# Nanobody variants against a Microbacteriaceae antibiotic biosynthesis monooxygenase

The nanobody covers a largely uncharged surface of this Microbacteriaceae antibiotic biosynthesis monooxygenase: a helix rich in alanine and threonine, the loop after it, and the start of the next strand. All structures and binding outcomes here come from computation, not experiment.

Target sequence: MIVITGGVAVSPDEVAAISAAAADFAAECRKEAGNIDYRLSWDISEPNRIVLNEAWDDVPSYDLHTTQPHVAAWTTLIAAASLEAPAFTKYTATPYTP

Starting nanobody: EVQLVESGGGTVQPGGSLRLSCEVSGTDIGQYIVGWDRQAPGKQRELVATIITRHSIEYADSVKGRFAISRDKDKNTVYLEMNNLKPEDTAVYYCDVEPFLSPGDPDSRSWGQGTQVTVSS

Backbone model:
């Protein structure tokens, strides 16, 4: 299982427009083969920071995701609004079973 | 497929100026972190200038105040204006692009064939 977490700060004036586009984008990502989950959120402590959490079955599923047209469209939108480089950490993970 | 074509290199005297251009095709540069690297003979490739976002532009310390990176999204082109050139600026200059949502992944970077800049008296 591949887990990705991270985010980026955007211009505060862009938050409302990004929220609508982010919801549609995340819903499209969750339809992709091998997606476990895809969530975009605003950080409560930094309301202009969009936070990403996503999980995929395997590396091939994640790699195919990165080539999708909806990812390119989202990238153009978020790059224009961002104040900094995004930061992401990728994990190979197994669900914790106590 | 992303393709990059650098131009504008040449030979100049110390104190001279050059403007490099990088035409990008096959994609929209708005999806990318764009920049310039250089490699002198027998040395490692080094970062020269990067546009991360319209709000965040970084330069190598050795070129700050002398070089200016810019881009034109309508022409899909990246520029490097180089002023007060010094012999140590002699190198092959490469334009590079990196997907905005995959920073630091070496397999995701693309660059062109490079353009030679020579600073000699």
């Amino acid at each position: 299982m591949i887990v990705i977490t991270g985010g980026v700060a955007v211009s505060p004036d862009e938050v409302a427009a990004i929220s609508a586009a982010a919801a549609d984008f995340a819903a499209e990502c969750r339809k992709e083969a091998g997606n476990i989950d895809y969530r975009l959120s605003w950080d409560i402590s930094e309301p202009n920071r969009i936070v990403l959490n996503e999980a995929w079955d395997d590396v091939p599923s994640y790699d195919l995701h990165t080539t999708q047209p909806h990812v390119a469209a989202w990238t153009t939108l978020i790059a224009a609004a961002s104040l900094e480089a995004p930061a992401f950490t990728k994990y190979t993970a197994t669900p914790y079973t106590p | 497929e992303v393709q990059l074509v650098e131009s504008g290199g040449g030979t100049v005297q110390p104190g001279g100026s050059l403007r490099l251009s990088c035409e990008v095709s096959g994609t929209d540069i708005g999806q990318y972190i764009v920049g310039w690297d250089r490699q002198a003979p027998g040395k490692q490739r080094e970062l020269v200038a990067t546009i991360i976002t319209r709000h965040s532009i970084e330069y190598a310390d050795s070129v700050k105040g002398r070089f200016a990176i810019s881009r034109d999204k309508d022409k899909n082109t990246v520029y490097l204006e180089m002023n007060n050139l010094k012999p140590e600026d002699t190198a092959v200059y490469y334009c590079d692009v990196e997907p905005f949502l995959s920073p630091g992944d070496p397999d995701s970077r693309s660059w062109g064939q490079g353009t030679q800049v020579t600073v000699s008296s």

Numbering is sequential along each chain and follows no antibody scheme. Each variant is made from, and compared with, the baseline, meaning the best design so far.

1. I52→T, L101→F and P103→G together are predicted to bind worse, and no reliable pose emerges. In the baseline, I52 in CDR2 rests on target A85, while in CDR3 L101 meets target T75 and F88, and P103 meets target P86. Added polarity, bulk or loop flexibility could each be responsible.

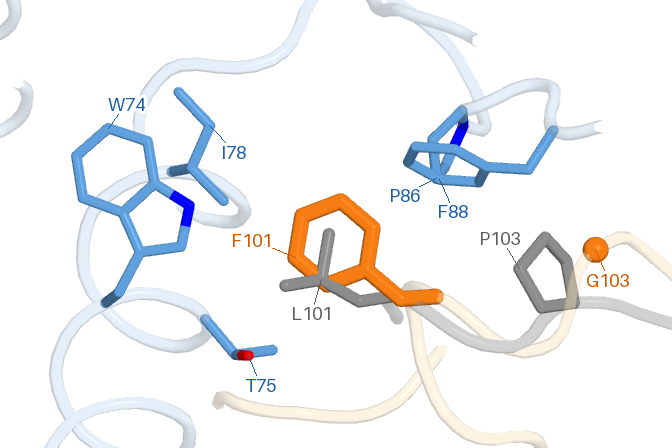
L101→F and P103→G near target T75, P86 and F88, with old side chains gray, new ones orange and target residues blue. Each close-up shows one of several predicted models, with close polar atoms joined by dashes; the discussion ignores those that don't recur across predictions.

2. Q31→I in CDR1 is predicted to be neutral and is not kept. Glutamine lies against target A72, T75 and T76, and isoleucine retains the two threonines. The amide appears dispensable on this stretch of helix.

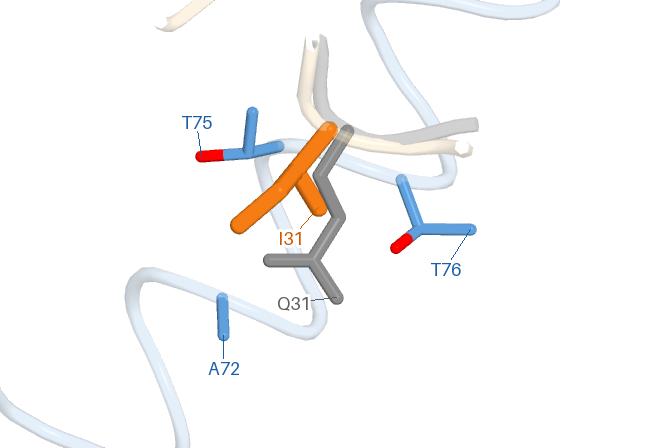
Q31→I beside target A72, T75 and T76.

3. Combining I52→H and R54→L in CDR2 with F100→W in CDR3 gives a large predicted loss. In the baseline, I52 contacts target A85, R54 grazes target A80, and F100 nestles among target I78, A79, S82 and P86. Tryptophan may be too large there, but with three substitutions and no dependable pose the cause stays open.

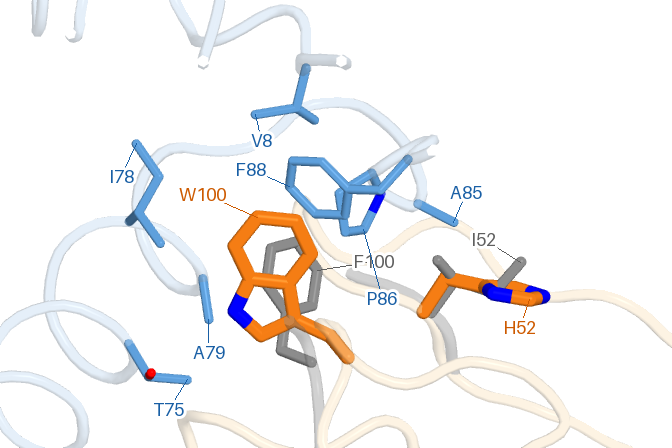
F100→W and I52→H overlaid on the baseline pose, near target I78, A79, A85 and P86.

4. G30→D in CDR1 is favored by the calculation and becomes the baseline. Glycine brushes target T75, T76 and A79, and aspartate only the last two, so these contacts do not explain the gain. Replacing a flexible glycine may steady the loop.

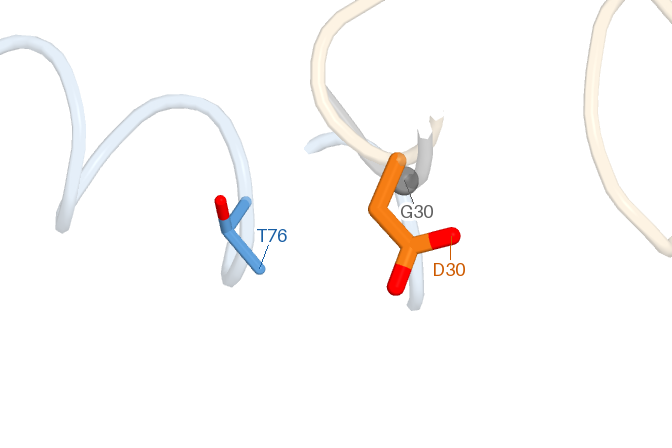
G30→D beside target T76.

5. D30→L, S56→R and S102→L leave predicted binding about the same, and the baseline stands. Position 30 still skims target T76 and A79, and position 56 in CDR2 still skims target L83. In CDR3, S102 has no steady partner and leucine only just reaches target Y62 and K90. Such marginal contacts plausibly count for little.

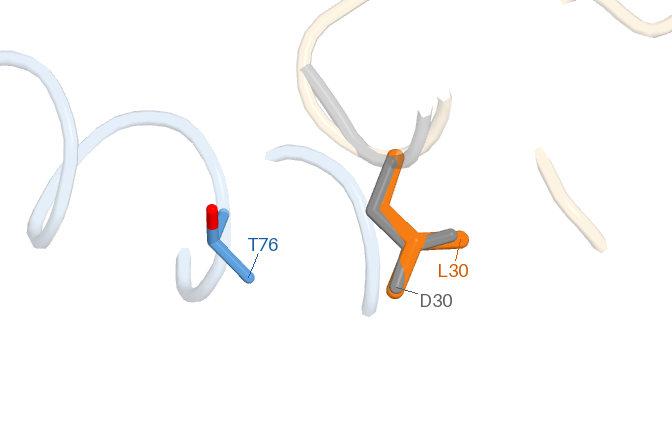
D30→L beside target T76.

6. The CDR2 variant with I52→V, T53→V and R54→M is a much poorer predicted binder, lacking a credible pose. In the current baseline, I52 touches target A85, and T53 hydrogen-bonds to the backbone of target S82 while fitting against S82 and E84. R54 now forms a salt bridge with target E14 and a hydrogen bond to the backbone of target A80. The new side chains cannot supply these polar links, a likely source of the loss.

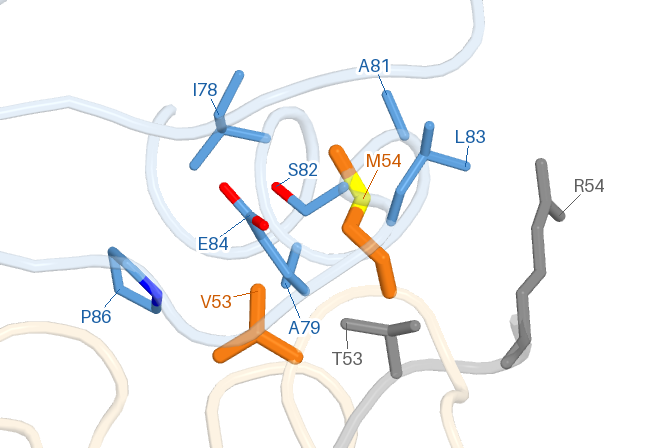
T53→V and R54→M overlaid on the baseline pose, near target A81, S82, L83 and E84.

7. T53→V alone is strongly disfavored by the calculation, and the model cannot place the nanobody with confidence. Valine has nearly the shape of threonine but no hydroxyl, which points to the hydrogen bond with the target S82 backbone as important.

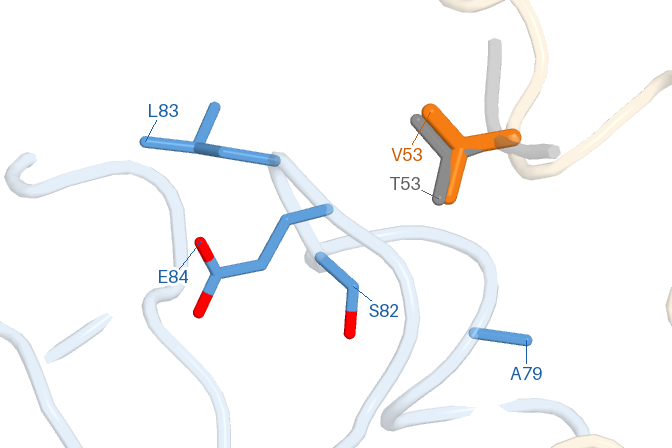
T53→V near target A79, S82, L83 and E84.

8. T53→N is predicted to bind far worse, with no trustworthy pose. Asparagine can donate hydrogen bonds, but its reach and shape differ from threonine's. Taken with valine, this suggests that the niche by target S82 and E84 needs both a donor and a compact fit.

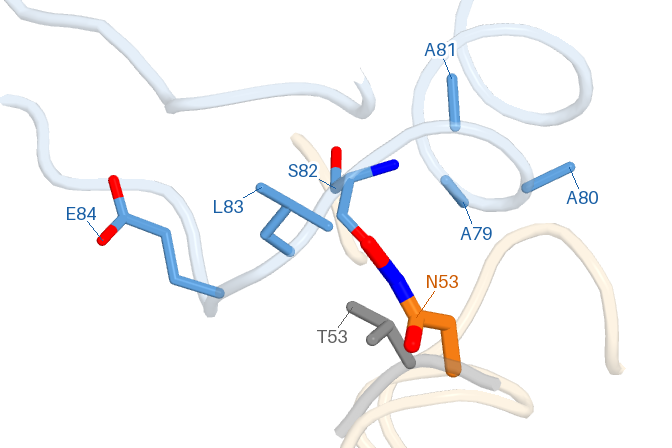
T53→N near target S82, L83 and E84.

9. Q31→I, now in the D30 background, brings no appreciable predicted change and is set aside. Glutamine contacts target A72 and T75, whereas isoleucine contacts target T75 and T76. One small patch of helix seems to be traded for an equivalent one.

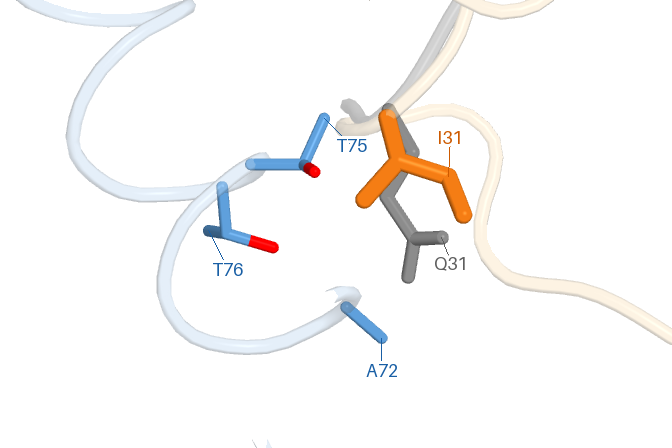
Q31→I with target A72, T75 and T76.

10. R54→Y is predicted to be deleterious. The salt bridge to target E14 and the hydrogen bond to the target A80 backbone both disappear, and the uncharged ring merely grazes A80. A new salt bridge between CDR3 residue D105 and target K90 evidently does not make up the difference.

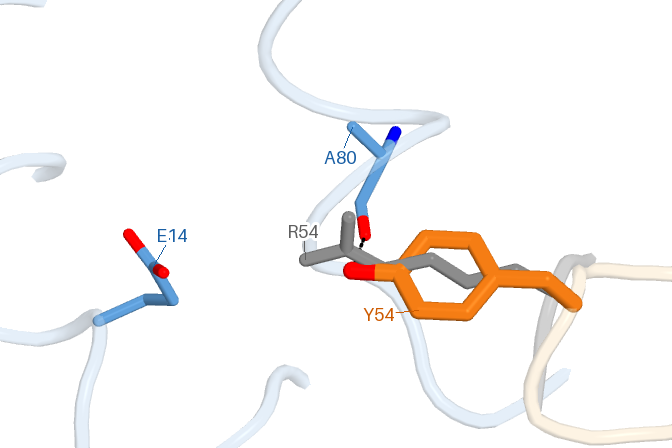
R54→Y near target E14 and A80.

11. H55→F in CDR2 yields a better predicted binder and is carried forward. Histidine hydrogen-bonds to target S11 and leans on target L83, while phenylalanine gives up the bond and packs against both. A nonpolar ring probably suits the leucine well enough to outweigh the lost bond.

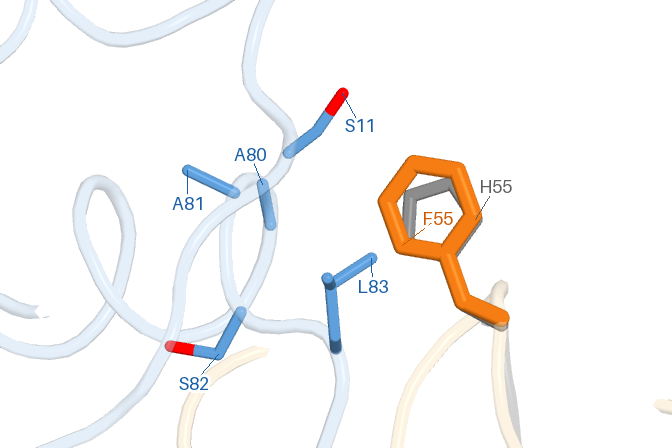
H55→F near target S11, S82 and L83.

12. S56→R, P99→A and S102→R produce a predicted gain, and all three enter the baseline. R56 lightly touches target E84 as well as L83, and position 99 in CDR3 has no steady contact before or after. R102 settles against target T66, where serine had no partner. Elsewhere in CDR3, L101 adds target I78, P103 adds target F88, and D105 forms a salt bridge with target K90. The loop appears better seated, though no single substitution can be credited.

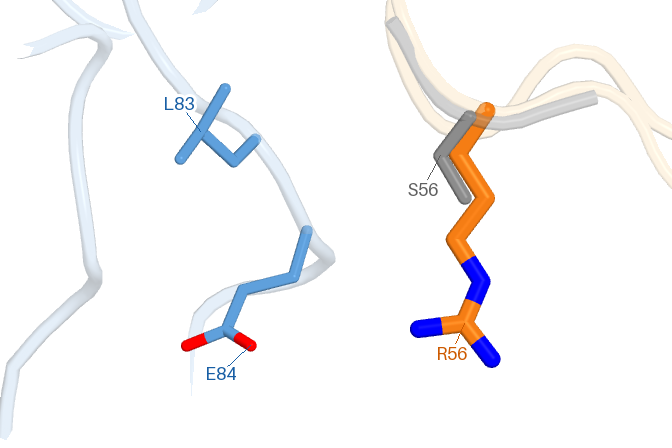
S56→R beside target L83 and E84.

13. With T53→Y, R56→Y and D105→Y, the nanobody is predicted to bind much worse and has no reliable pose. Tyrosines replace the hydrogen-bond partner of target S82, a light contact with target L83 and E84, and the charged partner of target K90. Given the earlier single substitutions, losing T53 could be enough, but the effects are not separated.

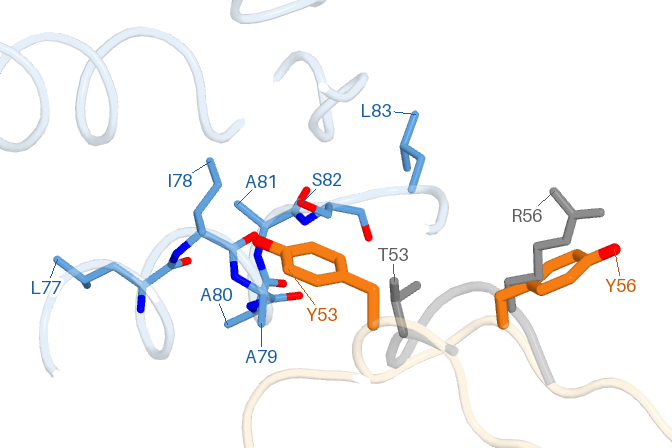
T53→Y and R56→Y overlaid on the baseline pose, near target A79, S82 and L83.

14. Q31→S, F55→N and L101→I are together heavily disfavored by the calculation, which finds no convincing pose. In the baseline, Q31 covers target A72 and T75, F55 covers target S11, S82 and L83, and L101 covers target T75, I78 and F88. Shrinking two side chains and reshaping the third may weaken packing across all three CDRs.

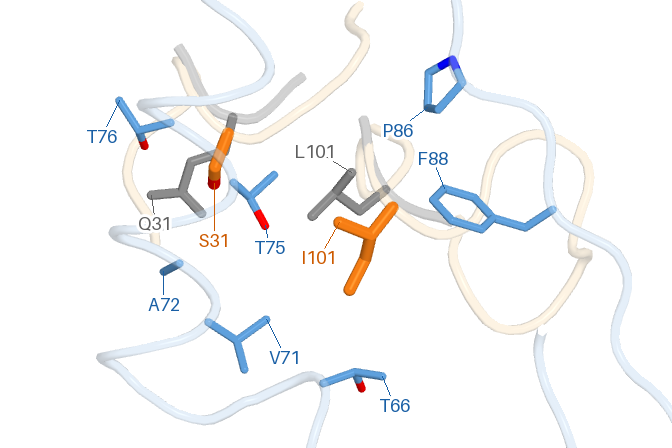
L101→I and Q31→S near target A72, T75, T76 and F88.

15. F100→Y makes a poorer predicted binder. The ring keeps target I78, A79 and P86, and packing on target S82 gives way to hydrogen bonds with S82 and the backbone of target E84. These bonds may not repay the cost of taking a hydroxyl out of water and fitting it into a snug, mostly nonpolar site.

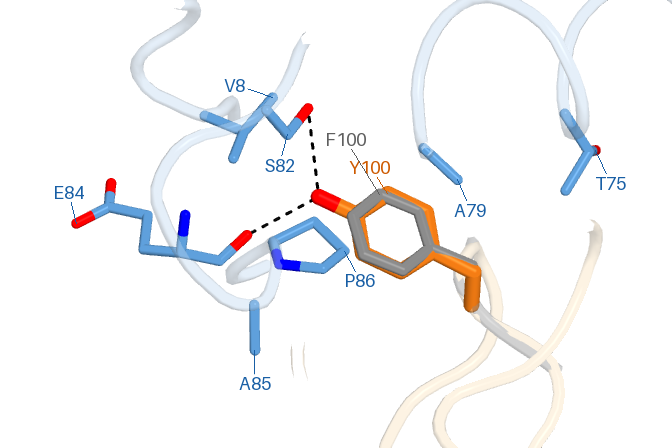
F100→Y among target A79, S82, E84 and P86.

16. L101→K is predicted to be strongly deleterious, leaving the pose unresolved. Leucine sits against target T75, I78 and F88, none of which can balance a positive charge. The patch probably needs a hydrophobic partner.

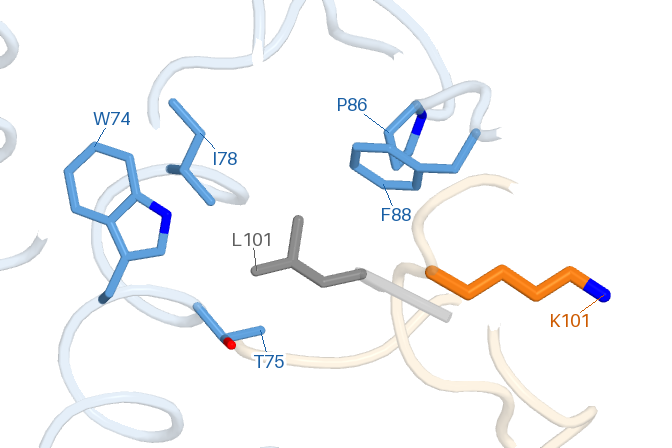
L101→K overlaid on the baseline pose, near target T75, I78 and F88.

17. R54→Y on the current baseline brings a large predicted loss. Tyrosine lies against target A80 but again forfeits the bond to its backbone and the salt bridge to target E14. The penalty may exceed that of variant 10 because D105 already pairs with target K90, so that bridge offers no fresh compensation.

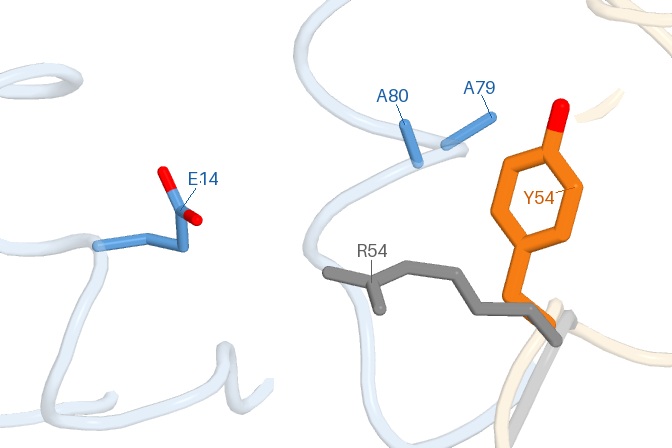
R54→Y near target E14, A79 and A80.

18. D30→E, F100→L and L101→I give a far poorer predicted binder. E30 stays marginal, near target T76 and A79. L100 keeps target A79 and P86 but loses I78 and S82, and I101 leaves target T75, I78 and F88 for T66 and V71. Binder P103 loses target P86, while R102 gains a salt bridge to target D63 but comes close to the like charge of target K90. CDR3 seems to slip out of its hydrophobic seat, though the substitutions cannot be judged individually.

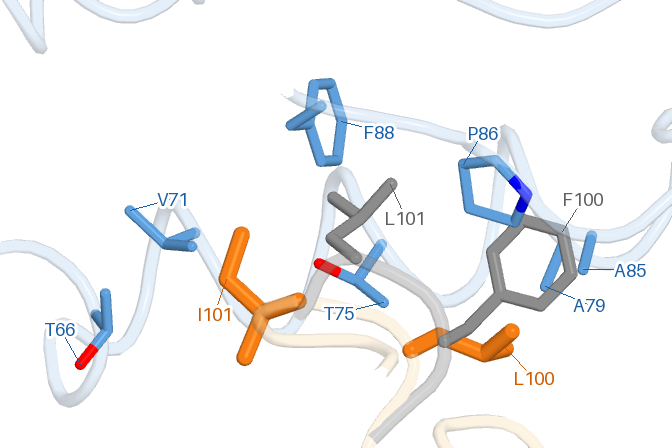
F100→L and L101→I among target T66, V71, A79, P86 and F88.

The best design is variant 12, which carries G30→D, H55→F, S56→R, P99→A and S102→R relative to the start. It is predicted to bind far better than the starting nanobody, and its interface is modelled with confidence.

Final nanobody: EVQLVESGGGTVQPGGSLRLSCEVSGTDIDQYIVGWDRQAPGKQRELVATIITRFRIEYADSVKGRFAISRDKDKNTVYLEMNNLKPEDTAVYYCDVEAFLRPGDPDSRSWGQGTQVTVSS

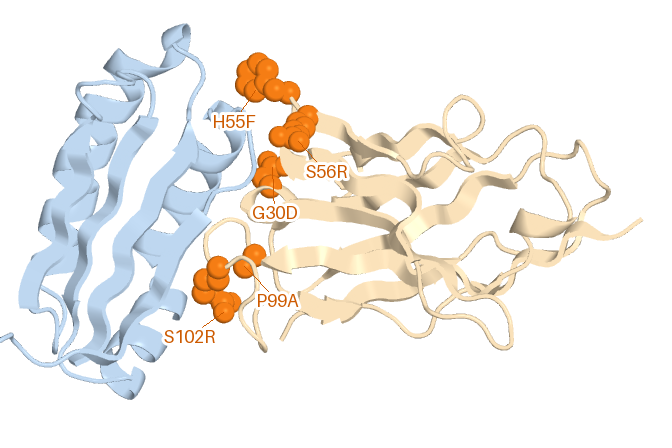
The final complex, with the target pale blue, the nanobody pale orange and side chains that differ from the start as orange spheres.

Against this target, the predictions favor a hydrophobic CDR3 flanked by precise polar contacts from CDR2. Phenylalanine at binder position 100 and leucine at 101 cover the patch around target I78, A79, P86 and F88. Threonine at 53 supplies a compact hydrogen-bond donor for the target S82 backbone, arginine at 54 pairs with target E14, and phenylalanine at 55 gives target L83 a nonpolar ring. Binder I52, R102, P103 and D105 add contacts with target A85, T66, P86 and K90 respectively, although none is tested alone. Position 31 accepts glutamine or isoleucine, and position 30 appears tolerant, with aspartate preferred to glycine.

The calculations argue against replacing T53, trading R54 for tyrosine, adding a hydroxyl to F100 or putting a positive charge at 101. An extra hydrogen bond or salt bridge is no guarantee of a predicted gain when it disturbs these main contacts.